A phenylalanine on an early helix of bacterial thioredoxin, a small redox protein, offered an aromatic surface in a site bordered by lysines. The starting binder was a nanobody, numbered here sequentially along its chain. Every structure and binding effect below was computed, and none was measured.

Target: MTNEGEKEFPKSFNRLIKESDKPVLVDFFATWCKPCNAVSPTIKKLAKEYKGRILTIKIDIDVKRHVQSRYHVISVPTIMLFWKGEELLRISGAQSYEHYKEQIELHLPKE

Starting nanobody: EVQLVESGGGLVQAGGSLRLSCVASGITFGDYATAWYRQPPGNERDWVATIYPSLTDYADSVKGRFTVSRDNAKNTLYLQMNSLEPEDTATYYCWDFLDPIWGQGTLVTVSS

That phenylalanine was the target's Phe9. The binder's framework and CDR2 lay along its helix, while CDR3 reached the strand carrying the target's Ile57 and Lys58.

## Variant 1: D31Q

After D31Q, the binder was predicted to hold the target far more loosely than the starting design did. Asp31 in CDR1 had formed a salt bridge with the target's Lys51. Neutral glutamine could not replace that charge pairing, which may explain why no reliable complex emerged.

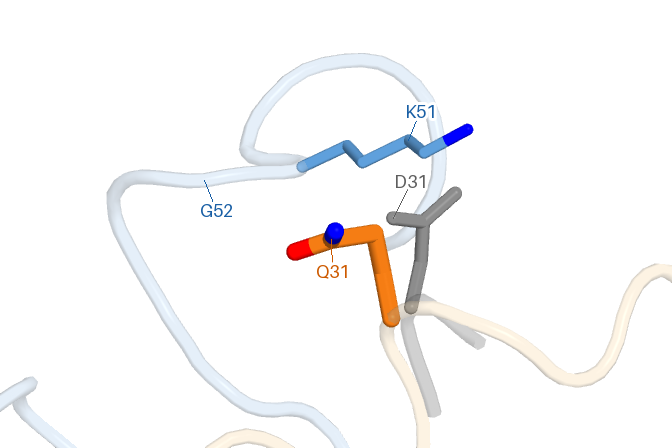
D31Q near the target's Lys51 and Gly52, with the old side chain gray, the new one orange and target residues blue. Throughout, dashed lines are the polar contacts of just the one model drawn; only those that persist from model to model count as bonds in the text.

## Variant 2: L98F

For predicted binding, L98F was highly detrimental. Leu98 in CDR3 had rested against the target's Ala47 and Thr56. The variant could not be placed with confidence, perhaps because a rigid ring fitted poorly between helix and strand.

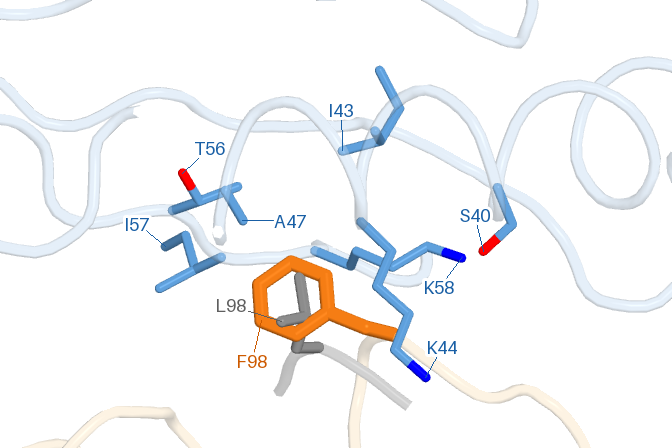
L98F near the target's Lys44, Ala47 and Thr56.

## Variant 3: P100Q

P100Q made predicted binding stronger and became the running best. Like the proline, Gln100 in CDR3 contacted the target's Phe29 and Lys58, and it added a hydrogen bond to the Lys58 backbone. That bond or a less constrained loop may have helped, although binder residues 97 and 99 lost some packing.

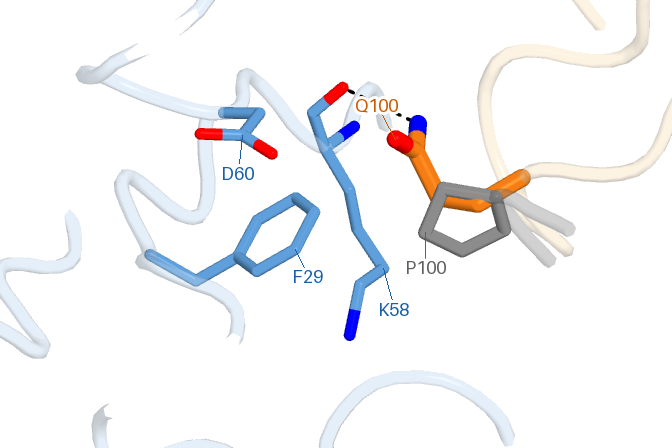
P100Q near the target's Phe29 and Lys58.

## Variant 4: D99E

Following D99E, the modelled complex was more stable, and the mutation was carried forward. Glu99 in CDR3 kept aspartate's salt bridge to the target's Lys44 and also lay against that lysine, probably thanks to its extra methylene. The binder's Asp46 also gained contacts near the target's N-terminus.

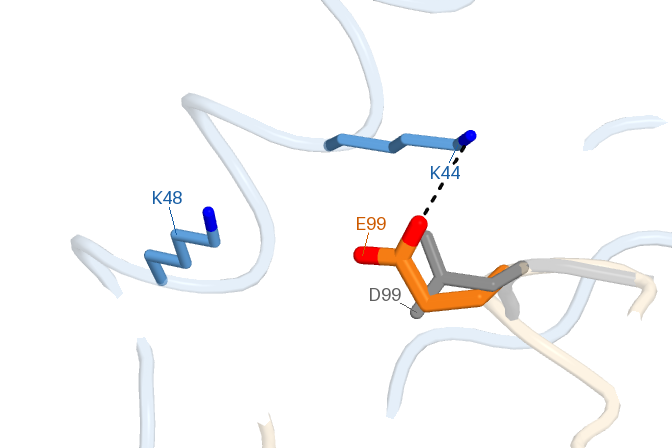
D99E near the target's Lys44 and Lys48.

## Variant 5: F97A

With F97A applied, predicted binding fell sharply. Phe97 in CDR3 had covered the target's Phe9 and Ile57 and shared a backbone hydrogen bond with its Lys58. Alanine gave no dependable binding geometry, suggesting that the backbone bond was insufficient without the ring's hydrophobic contact.

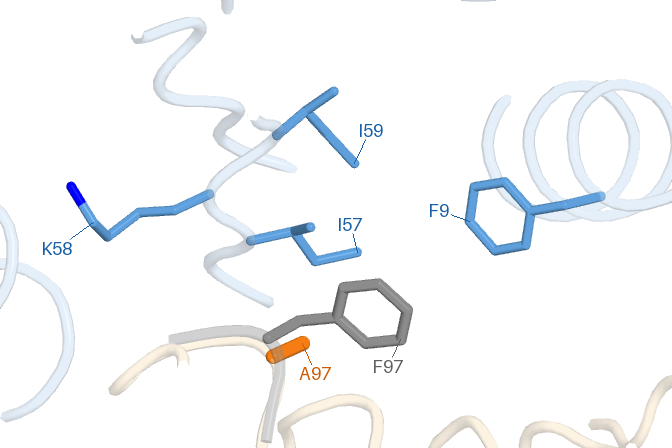
F97A, overlaid on the earlier pose, near the target's Phe9, Ile57 and Ile59.

## Variant 6: P53K

After P53K, the binder's predicted grip was far looser than that of the running best. Pro53 in CDR2 had touched the target's Leu55, and the variant had no reliable placement. A long, charged side chain probably suited this nonpolar contact poorly, and proline may also have shaped the loop.

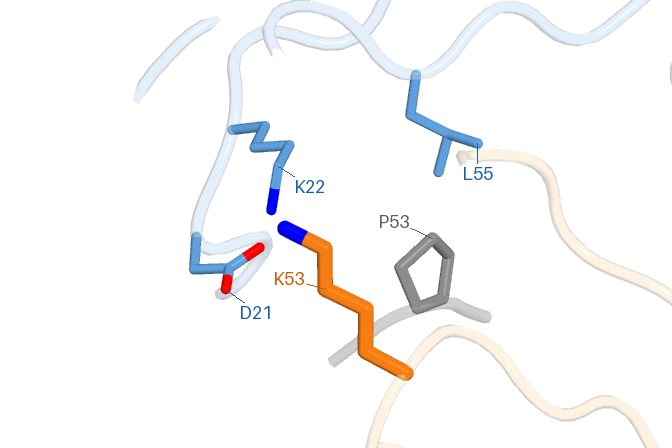
P53K, overlaid on the earlier pose, near the target's Lys22 and Leu55.

## Variant 7: Q100L

As far as computed binding went, Q100L was neutral, so glutamine stayed. Leucine kept the contacts with the target's Phe29 and Lys58 but gave up the hydrogen bond. That bond therefore seemed dispensable, or replaceable by nonpolar packing.

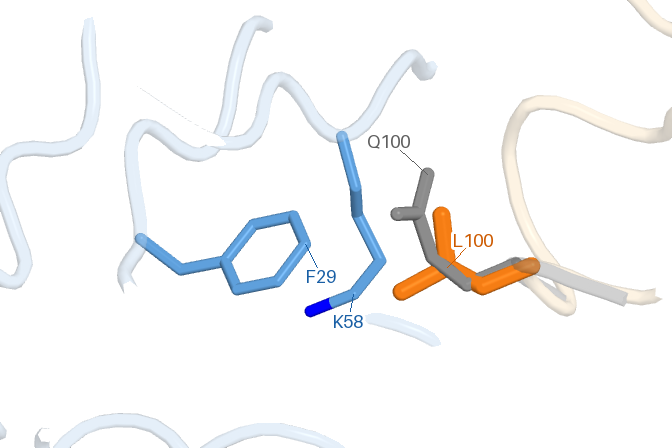
Q100L near the target's Phe29 and Lys58.

## Variant 8: Y58R

Y58R made no appreciable difference to predicted binding and was not kept. Both side chains at this CDR2 position only grazed the target's Glu8, so arginine found no salt bridge. The binder's Tyr52 lost its hydrogen bond to the target's Ser12 at no evident net cost.

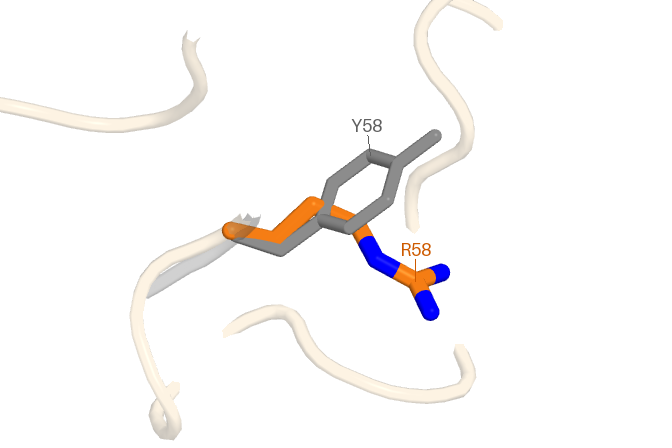
Y58R, with no target residue close enough to be drawn.

## Variant 9: L98V

Following L98V, the modelled complex was far less stable. In the running best, Leu98 nestled among the target's Lys44, Ala47, Thr56 and Lys58. Shorter, β-branched valine yielded no trustworthy complex. With phenylalanine also disfavored, this spot appeared to select for shape as well as hydrophobicity.

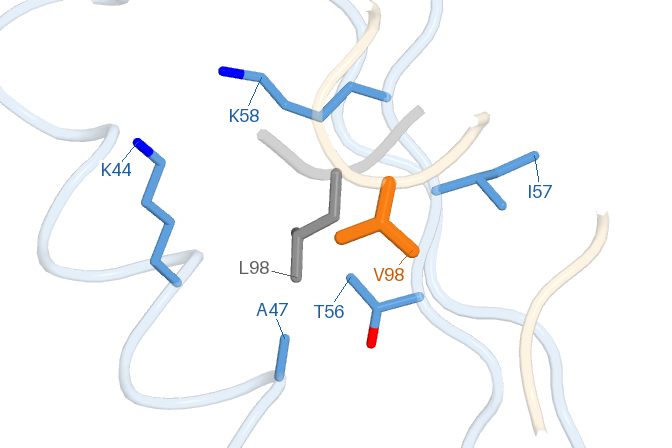
L98V near the target's Lys44, Ala47, Thr56 and Lys58.

## Variant 10: L55K

When L55K was applied, predicted binding went down. The binder's Leu55 in CDR2 had lain across the target's Arg15, Leu16 and Glu19. Lysine formed a salt bridge with Glu19, but lost that packing and brought positive charge near Arg15, apparently a poor trade. The binder's Asp46 also lost contacts.

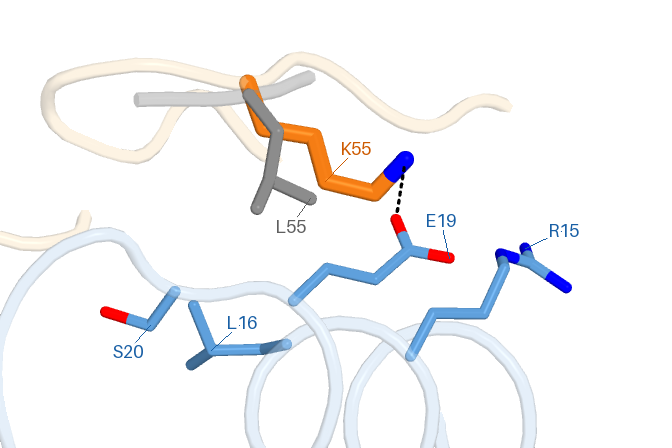
L55K near the target's Arg15, Leu16 and Glu19.

## Variant 11: P53F

After P53F, the binder was expected to hold on far more loosely than the running best. Phenylalanine kept proline's contact with the target's Leu55 and reached its Lys22. Other contacts shifted both ways, including loss of the hydrogen bond from the binder's Tyr37 to the target's Lys64. These changes did not clearly explain so large a drop, but both replacements pointed to a need for proline's compact, rigid shape.

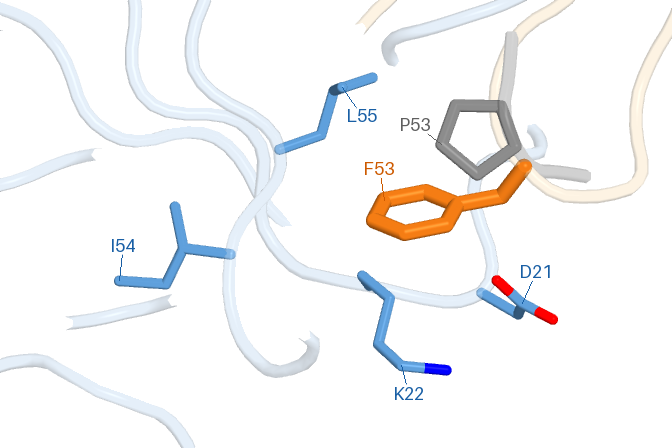
P53F near the target's Lys22 and Leu55.

## Variant 12: Y32Q

In terms of predicted binding, Y32Q was neutral, and tyrosine was retained. Tyr32 in CDR1 had only brushed the target's Ala47, Lys48, Lys51 and Leu55, and glutamine skimmed Leu55 alone. There was probably little interaction to lose.

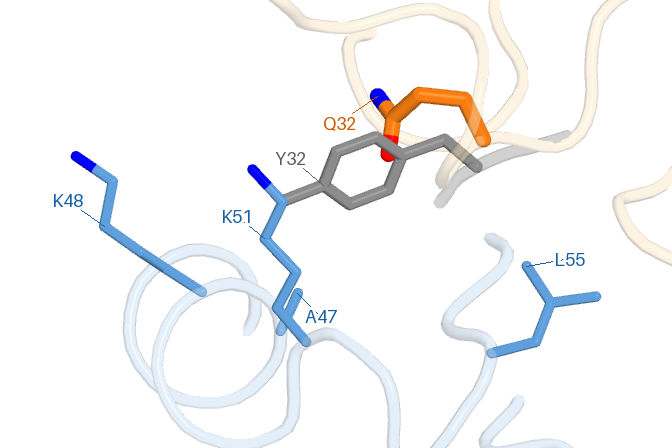
Y32Q near the target's Ala47, Lys48, Lys51 and Leu55.

## Variant 13: L55F

L55F left predicted binding about the same and was not adopted. The ring preserved leucine's packing against the target's Arg15 and Leu16, though not Glu19. The binder's Asp46 again lost contacts, suggesting that the penalty for lysine had arisen mainly from its charge or lost packing.

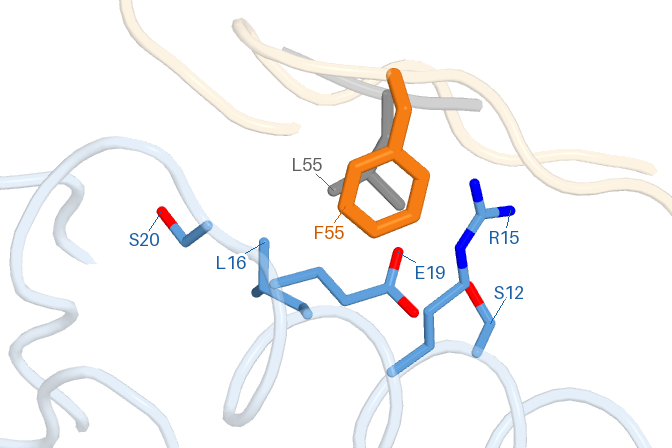
L55F near the target's Arg15, Leu16 and Glu19.

## Variant 14: Y52K

Following Y52K, the computed complex was much less stable. Tyr52 in CDR2 had hydrogen-bonded to the target's Ser12 and leaned on its Leu16 and Ile57. Lysine produced no credible arrangement, plausibly because it put a charge into a largely hydrophobic hollow.

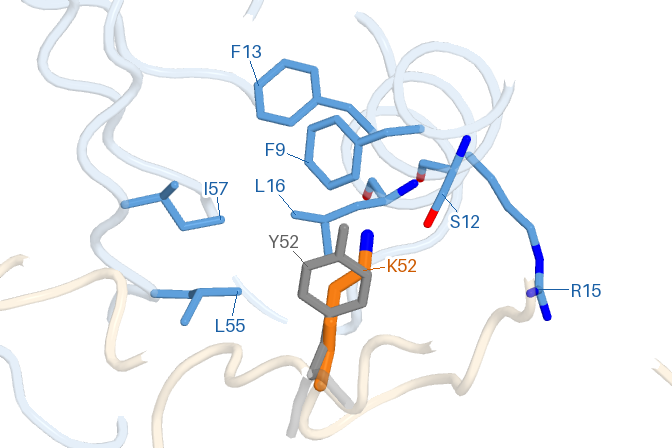
Y52K, overlaid on the earlier pose, near the target's Ser12, Leu16 and Ile57.

## Variant 15: Y52W

With Y52W applied, predicted binding went up, giving a new running best. Tryptophan kept tyrosine's contacts with the target's Ser12, Leu16 and Ile57, extended to Phe9 and Phe13, and added a hydrogen bond to the Ser12 backbone. The larger ring system apparently filled the hollow better while still offering a polar group. Elsewhere, the binder's Asp31 and Phe97 regained contacts with the target's Lys51 and Ile59, respectively.

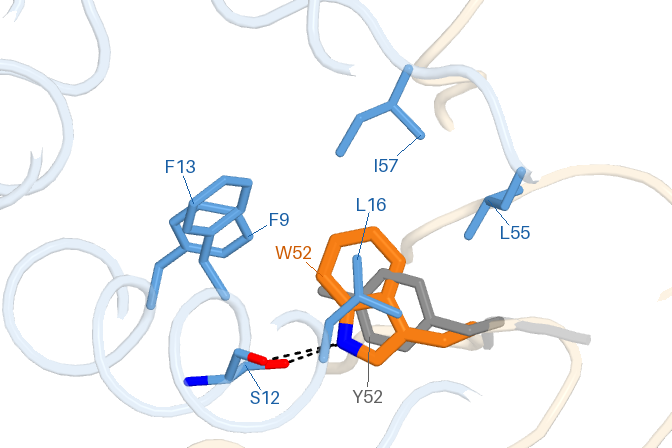
Y52W near the target's Phe9, Ser12, Phe13, Leu16 and Ile57.

## Variant 16: F97I

After F97I, the binder was predicted to hold the target far more loosely than the running best did. Phe97 had spanned the target's Phe9, Ile57 and Ile59, and isoleucine gave no convincing complex. Together with alanine, this suggested that the patch needed a broad, flat ring.

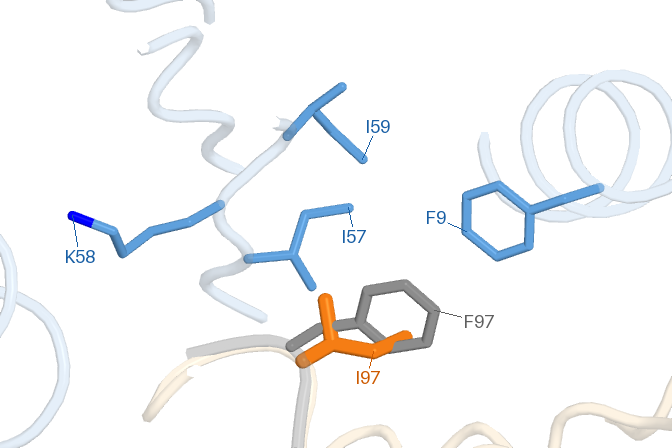
F97I near the target's Phe9, Ile57 and Ile59.

## What the predictions favored

The best design overall carried Y52W/D99E/Q100 in place of the original Tyr52, Asp99 and Pro100, the last introduced by P100Q. Its interface was modelled with confidence, and its predicted binding was far stronger than at the start.

Final nanobody: EVQLVESGGGLVQAGGSLRLSCVASGITFGDYATAWYRQPPGNERDWVATIWPSLTDYADSVKGRFTVSRDNAKNTLYLQMNSLEPEDTATYYCWDFLEQIWGQGTLVTVSS

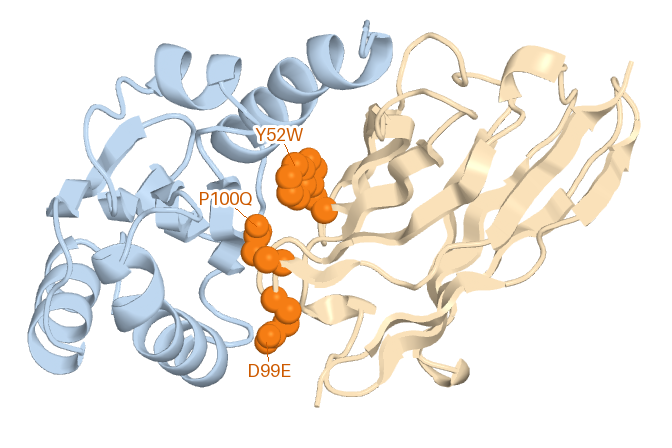
The final complex, with the target pale blue, the binder pale orange and the side chains that differ from the start as orange spheres.

The predictions favored aromatic side chains around the target's Phe9: tryptophan at binder position 52, which also hydrogen-bonded to Ser12, and phenylalanine at 97. They favored acidic partners for the bordering lysines, with Asp31 facing the target's Lys51 and Glu99 facing its Lys44. Shape appeared decisive at the binder's Pro53 and Leu98.

Other binder positions allowed more freedom. Glutamine or leucine served better than proline at 100, leucine or phenylalanine suited 55, and peripheral 32 and 58 tolerated the substitutions tried. The changes to avoid, by these predictions, were lysine at 52, 53 or 55, a bulky ring at 53, loss of the charge at 31 or the ring at 97, and a larger or smaller side chain at 98.